# Substitutions in a minibinder against a Catenibacterium SIS domain-containing protein

Target, the SIS domain-containing protein from Catenibacterium: MKLIQKLIQDIKQANKVYLYAHGDVRSVCYNIQRELQIYDIQTIICDADFNKDYHFLDNDLLIVLSTNGHSFHYNKRVIKRIKESHVDQWLITCNESITLCQNQIIVPLLDEKYSEYIIKYMIDILLLELQN

Starting binder: DDEEEKEFQFIGLIQLIFFFKKELGLDDKEFEKLVKKFVKKQGELFKKYLDKKDEFKKLFKKNSKKFKKKYGIDVDDDFDDLIDEVFDLAKKYL

The predicted pose of the binder on its target:
């Protein structure tokens, strides 16, 4: 199965979609939340410190956005909490060297300095595919 | 440097079109619909770069090893034809 098709199916079938991001890409989570909630998909934006107890259910979904993953390098507690969560997880990132979630999409990049814009474009198109 | 930033944004957009084509396994009609969706979302960026197709073909050829390693796509004559098609479709839908 293609990774994008699987993510789209997981979002459509999820009870709740949890969004987590740190740093500049966090603003994209709010756009995703607005779009998904228009289509009656319950969407929660996790706190920036990933400290809150979210009580994930088996059919919930966690989507992690990270441009290059540098914030995760220096925050081992957040990495540990994500890895230990009992929830289906996706990472969307431009850094092919990161291994954090069971399901990962590595967005193509010629130059890492523009990774935020490329992730925004990927999300825009992904959301259009959900509408179908 | 807004111009350099927009150029990199457009490079990323082209990469995403081919990434989605591969991930969705698209035929010719489905690929046209995909490009139309990208043009709908990013029309101003397409308008800006429509006349620079050959520059982007050179850029992708220069980075062909990375493109093949990550996405299994050869930068060959068929790839050049797909770039031509993307630009032709963008012109059609702008």
């Amino acid at each position: 199965m293609k990774l994008i098709q699987k993510l789209i199916q997981d979002i459509k079938q999820a009870n709740k979609v949890y969004l987590y991001a740190h740093g500049d890409v966090r603003s994209v989570c709010y756009n995703i939340q607005r779009e998904l909630q228009i289509y009656d998909i319950q969407t929660i934006i996790c706190d920036a410190d990933f400290n809150k107890d979210y009580h994930f259910l088996d059919n919930d979904l966690l989507i992690v956005l990270s441009t290059n993953g540098h914030s995760f390098h220096y925050n081992k507690r957040v990495i540990k909490r994500i890895k230990e969560s009992h929830v289906d997880q996706w990472l969307i990132t431009c850094n092919e060297s990161i291994t954090l979630c069971q399901n990962q999409i590595i967005v193509p990049l010629l130059d890492e300095k523009y990774s935020e814009y490329i992730i925004k474009y990927m999300i825009d198109i992904l959301l259009l595919e959900l509408q179908n | 440097d807004d111009e350099e930033e927009k150029e990199f944004q457009f490079i990323g957009l082209i990469q995403l079109i081919f990434f989605f084509k591969k991930e969705l396994g698209l035929d010719d009609k489905e690929f046209e619909k995909l490009v139309k969706k990208f043009v709908k979302k990013q029309g101003e960026l397409f308008k800006k770069y429509l006349d620079k197709k050959d520059e982007f073909k050179k850029l992708f050829k220069k980075n062909s090893k990375k493109f093949k390693k990550k996405y299994g796509i050869d930068v060959d004559d068929d790839f050049d034809d797909l770039i031509d098609e993307v630009f032709d479709l963008a012109k059609k839908y702008l």

All structures and outcomes described here are model predictions, and none is an experimental measurement.

## Binder helix 1 opposite target M122

Computed ranking places the binder substitution F20P below the parent, the best design so far, which here is the starting sequence. F20 lies in helix 1 against target I4, M122 and I125, whereas the variant cannot be placed reliably on the target. Proline removes a large hydrophobic ring and a backbone hydrogen-bond donor, so it probably harms both packing and the helix.

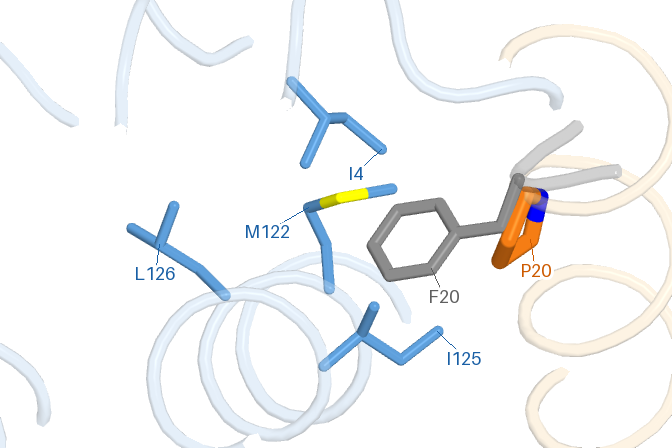
F20P near target I4, M122, I125 and L126, with the old side chain gray, the new one orange and target residues blue. Dashes in these pictures mark polar contacts in a single prediction; a bond that most other predictions lack is treated as absent in the text.

Relative to the parent, L16W weakens the predicted association. Binder L16, one helical turn from F20, rests against target I118, Y121 and M122. With tryptophan the model finds no dependable binding arrangement, which suggests that the indole is too bulky for this space.

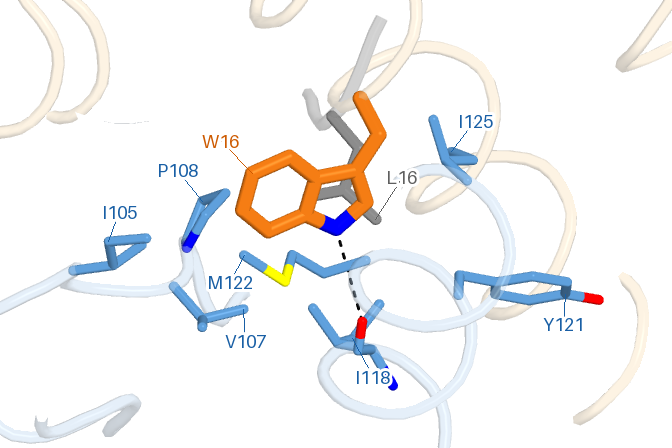
L16W with target P108, I118, Y121, M122 and I125.

## Peripheral contacts of binder helices 1 and 4

In the K22R/K66A variant, predicted recognition of the target is poorer than in the parent. Binder K22 in helix 1 only grazes target K2, and K66 in helix 4 only grazes target L109 and L110. The variant's placement is uncertain, and such marginal contacts explain neither the decline nor which substitution causes it.

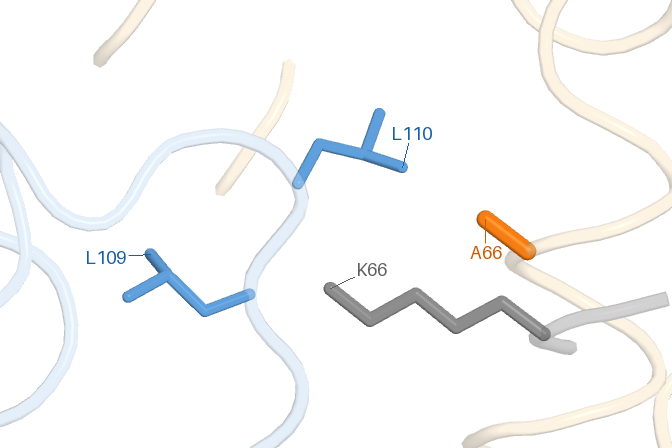
K66A beside target L109 and L110.

Modelling puts K70R/Y71F below the parent. In binder helix 4, K70 makes glancing contact with target E96 and L109, while Y71 leans on target P108. The substitutions keep the charge and the aromatic ring, yet no reliable complex emerges. Loss of the tyrosine hydroxyl may matter, but its effect cannot be separated from that of the arginine.

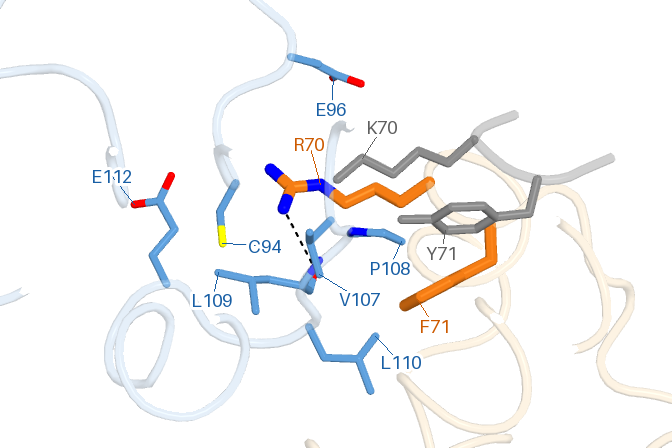
K70R and Y71F near target E96, P108, L109 and L110.

## The target face from Y114 to I125

L16V/F38Q greatly strengthens the predicted association and becomes the new parent. Binder V16 keeps the leucine's contacts with target I118, Y121 and M122 and adds I125. In helix 2, Q38 meets target I125 as F38 did. Elsewhere, binder F19, F20 and L34 gain contacts with target V107, L126 and I125, respectively, although E5 and F8 lose some packing and Q9 loses its hydrogen bond to target Y121. Smaller side chains may let the helices settle more closely, but this variant cannot apportion the gain.

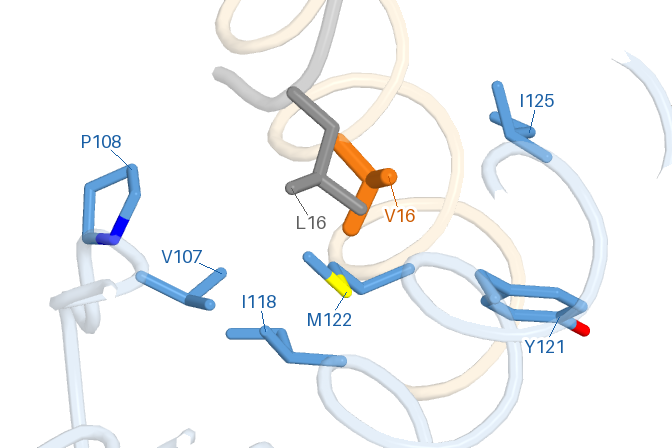
L16V with target I118, Y121, M122 and I125.

With E5M, modelled recognition is far poorer than in the parent. Near the start of helix 1, binder E5 both lies against target Y117 and hydrogen-bonds to it. Methionine preserves the nonpolar contact but not the bond, which may be an important anchor in this particular parent.

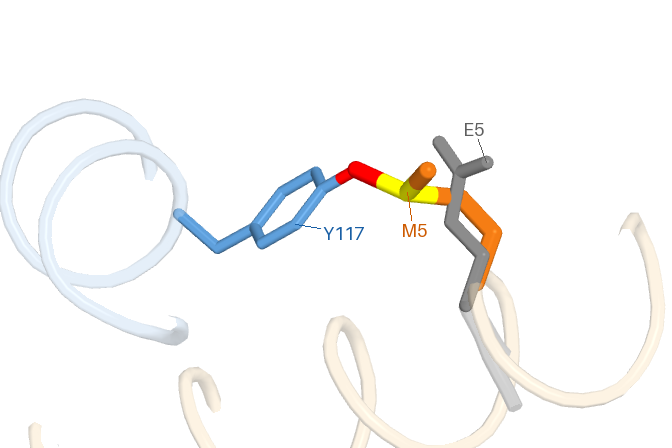
E5M beside target Y117.

The prediction for L13I falls below that for the parent. Both side chains contact target Y121 from binder helix 1, so the contacts do not explain the difference. Isoleucine branches closer to the backbone and may fit the ring or the helix less comfortably.

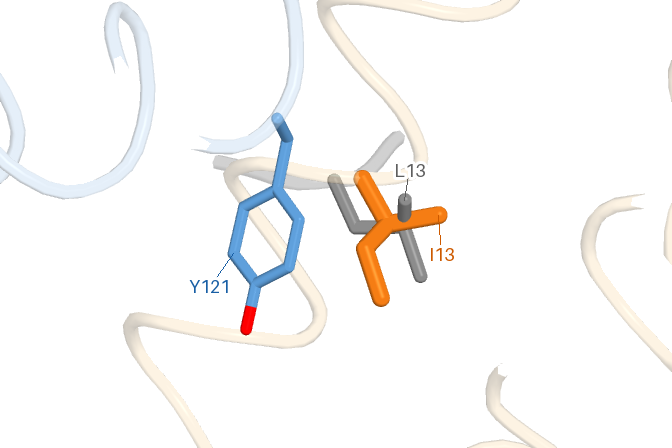
L13I beside target Y121.

Compared with the parent, F8Y/V16L weakens the computed association. Binder position 8 shifts from target K113, Y114 and Y117 to L110, D111 and Y114. The restored L16 retains target I118, Y121 and M122 but loses I125. Binder Q9 regains its hydrogen bond to target Y121, among other additions, while F19 and L34 lose their recently acquired contacts. The interface thus partly reverts to its starting arrangement.

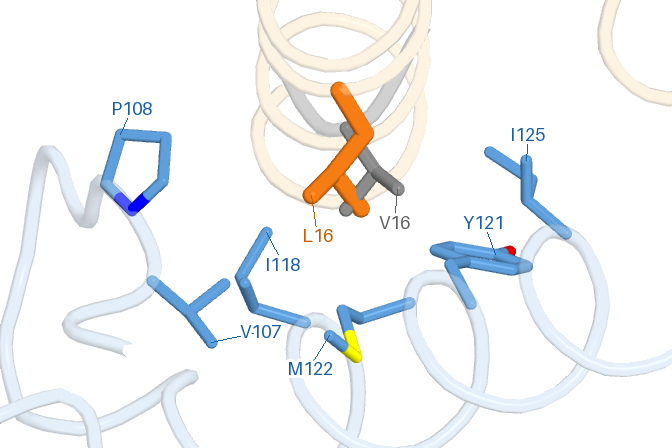
V16L with target V107, I118, Y121, M122 and I125.

For F8Y alone, predicted recognition is about equal to that of the parent, which is retained. Tyrosine meets target K113, Y114 and Y117 just as phenylalanine does, so the hydroxyl appears to be tolerated. This points to V16L as the liability in the preceding variant, at least alongside binder Y8.

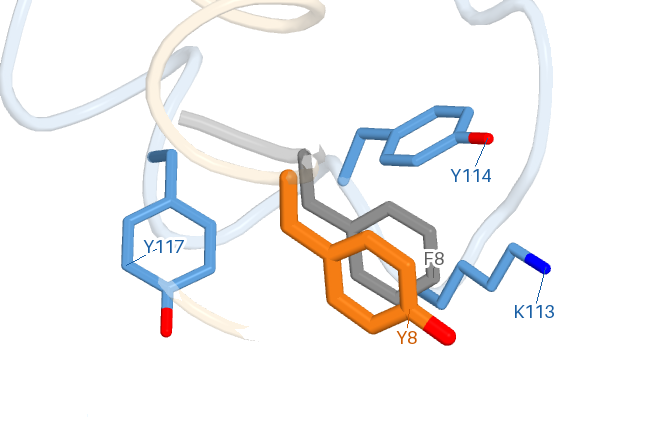
F8Y with target K113, Y114 and Y117.

Computed ranking places E5M/F8Y/Q9L/F19M far above the parent, and all these helix 1 substitutions are carried forward. Binder M5 lacks the hydrogen bond to target Y117 but lies against both Y114 and Y117. Y8 now meets target L110 and Y114, and L9 keeps Y117 while giving up Y121. The flexible M19 retains target I4 and P108 but releases I105 and V107. Binder I11 and F20 gain target L110 and E129, respectively, Q15 moves from target L110 to P108, and V16 loses target I118 and Y121.

Since E5M alone is unfavorable and F8Y alone is neutral, the gain seems to require Q9L, F19M or an interplay within the set. A more hydrophobic surface facing the target tyrosines may compensate for the missing hydrogen bond.

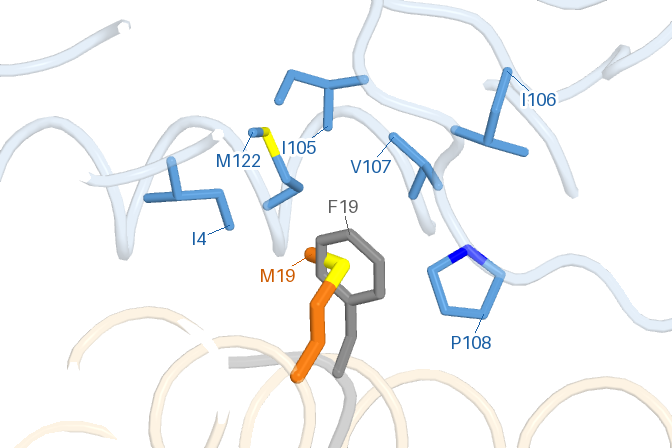
F19M with target I4, I105, V107 and P108.

Relative to this parent, K22R/Q42F greatly weakens the predicted association. Binder R22 preserves the backbone hydrogen bond to target K2, and F42, in the loop after helix 2, contacts target Y121 as glutamine did. Some contacts appear elsewhere, but binder E23 loses its hydrogen bond to the backbone of target I4. That loss may contribute, though the contacts do not fully account for so large a decline.

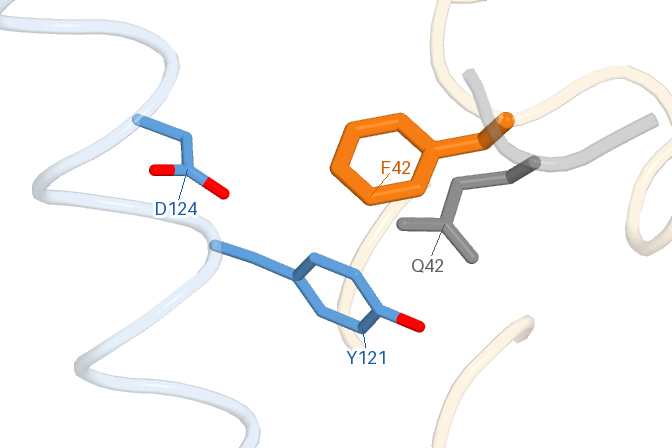
Q42F near target Y121 and D124.

## The target loop around P108 and L110

In the E4R/Y8H/G12N/I17T variant, modelled recognition is much poorer than in the parent. Along binder helix 1, R4 loses the glutamate's faint contact with target Y114, and H8 only brushes target L110 and D111 where tyrosine lay against L110 and Y114. G12 scarcely reached target I118, whereas N12 contacts L109, L110 and I118 and hydrogen-bonds to the backbone of P108 and L110. T17 trades slight contact with target I125 for a hydrogen bond to Y121.

Binder F20 and N63 also lose contacts, while M5, L9 and L13 gain some. The new hydrogen bonds may not repay the burial of polar groups and the weaker aromatic packing, but no substitution can be singled out.

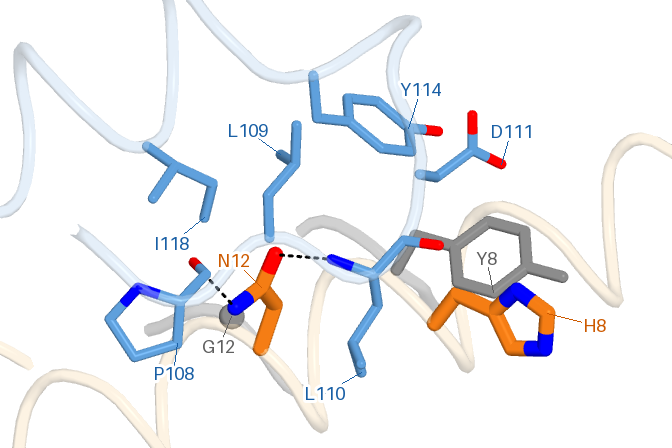
G12N and Y8H with target P108, L109, L110, D111, Y114 and I118.

Modelling puts N63K/F67L roughly level with the parent, and the pair is not adopted. In binder helix 4, K63 still contacts target L110 and L67 still contacts P108, suggesting that their aliphatic portions are adequate replacements. Binder Y8 gains a hydrogen bond to the backbone of target D111 and contact with I118, and K70 reaches target I106, without evident net benefit.

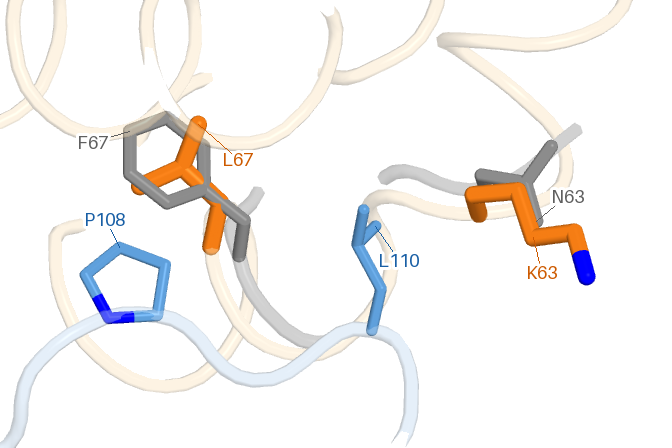
N63K and F67L beside target P108 and L110.

Q15L strengthens the predicted association and yields the new parent. Binder Q15 in helix 1 contacts target P108, whereas leucine covers both P108 and L109. Binder I73, in a loop, also comes to rest on target P108. Replacing an amide with a hydrocarbon plausibly suits this nonpolar stretch of the target.

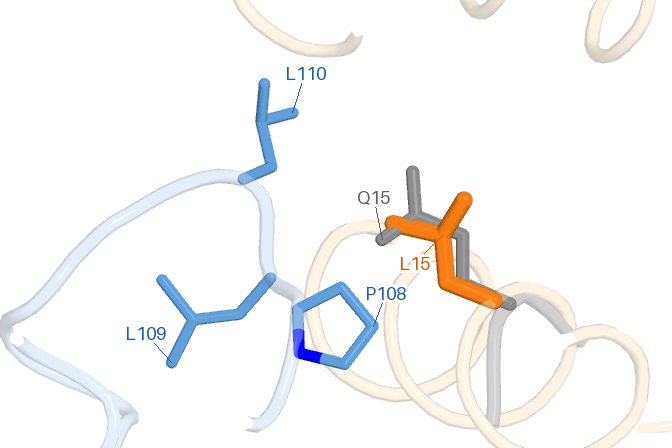
Q15L with target P108, L109 and L110.

With V16L/K66E, computed recognition is poorer than in the parent. Binder V16 contacts target M122, and leucine extends this to P108, I118, Y121 and I125. However, E66 makes no persistent target contact, whereas K66 hydrogen-bonds to the backbone of target L110. Binder Q42 and L45 gain interactions with target Y121, but L15 loses target L109, I73 loses P108, and K22 loses its bond to K2. The larger leucine may displace its neighbors, although the charge reversal could also be responsible.

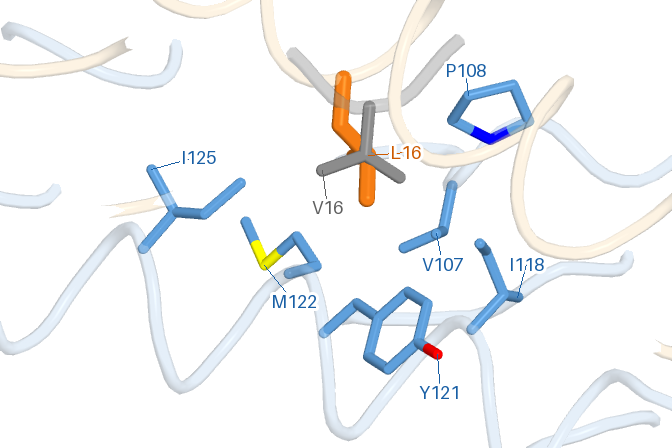
V16L with target P108, I118, Y121, M122 and I125.

The prediction for F67I lies far below that for the parent. In this parent, binder F67 rests against target L110, which isoleucine hardly reaches, and binder I73 loses target P108 as well. Leucine was tolerated here alongside N63K, so the likely problem is the shape of the β-branched isoleucine rather than loss of aromaticity alone.

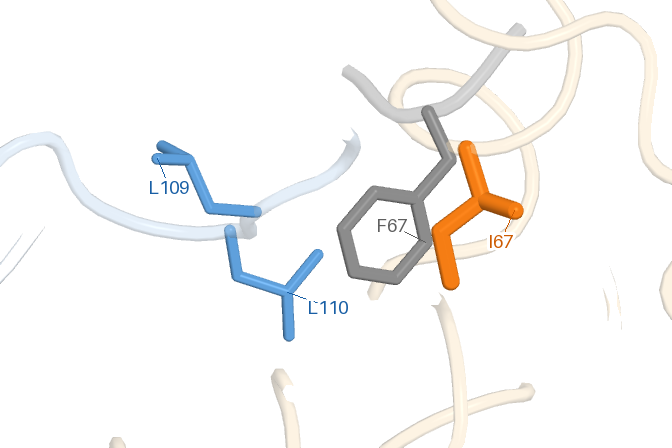
F67I beside target L109 and L110.

## The target's N-terminal region and hydrophobic face

Relative to the parent, L13D/E23D/L24P/L34M greatly weakens the predicted association. In the parent, binder L13 contacts target Y121, and L34 in helix 2 contacts target I125. At the end of helix 1, E23 hydrogen-bonds to the backbone of target L3 and I4, while L24 lies against target I4, Q5, I8 and E129. The variant has no well-defined position on the target. A charge against an aromatic ring, a shortened hydrogen-bonding side chain and a proline in a helix are all plausible causes, and the effect of L34M is unresolved.

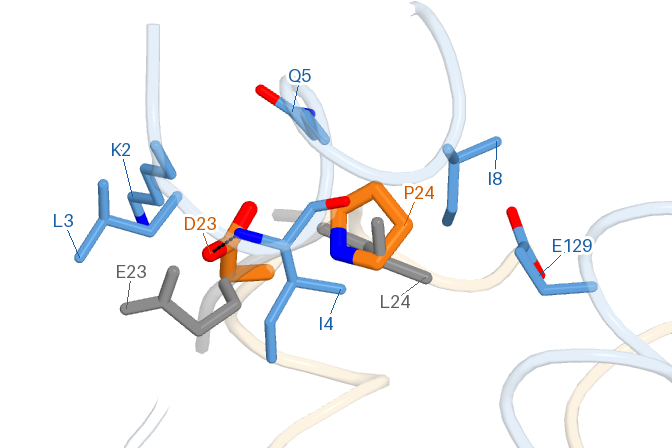
E23D and L24P near target K2, L3, I4, Q5, I8 and E129.

## Final design and the target's preferences

The best design overall carries E5M, F8Y, Q9L, Q15L, L16V, F19M and F38Q. It is predicted to bind far better than the starting design, with a confidently modelled interface.

Final binder: DDEEMKEYLFIGLILVIFMFKKELGLDDKEFEKLVKKQVKKQGELFKKYLDKKDEFKKLFKKNSKKFKKKYGIDVDDDFDDLIDEVFDLAKKYL

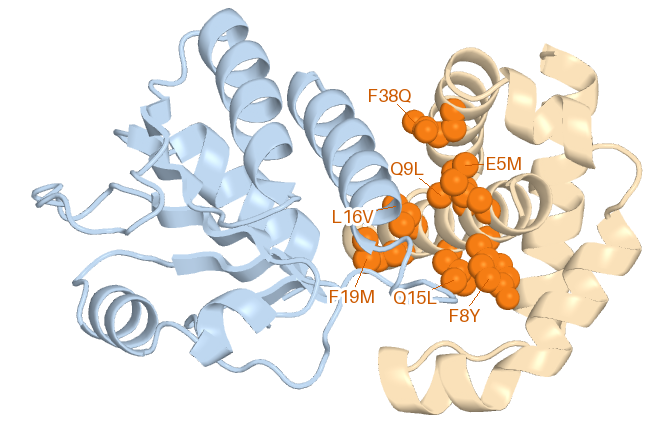
The final complex, with the target pale blue, the binder pale orange and side chains that differ from the start shown as orange spheres.

The predictions favor a largely hydrophobic binder helix 1. Leucine at 15 suits target P108 and L109, the small valine at 16 suits M122, and leucine at 13 suits Y121. F20 covers target I4, M122, I125 and L126, while position 8 accepts phenylalanine or tyrosine against Y114. Binder M5, L9 and M19 are supported only as a group, and Q38 only together with V16.

Around this core, the favored designs retain binder E23 for hydrogen bonds to the target's N-terminal backbone, with L24 packed beside it. Helix 4 holds the target's P108 to L110 loop through K66, F67 and Y71, although leucine can serve at 67 alongside K63.

The predictions disfavor proline at binder position 20, larger side chains at 16, isoleucine at 13 or 67, and E5M without its accompanying substitutions. Extra contacts or hydrogen bonds do not in themselves improve a prediction, and side-chain size and shape appear to matter more on this target.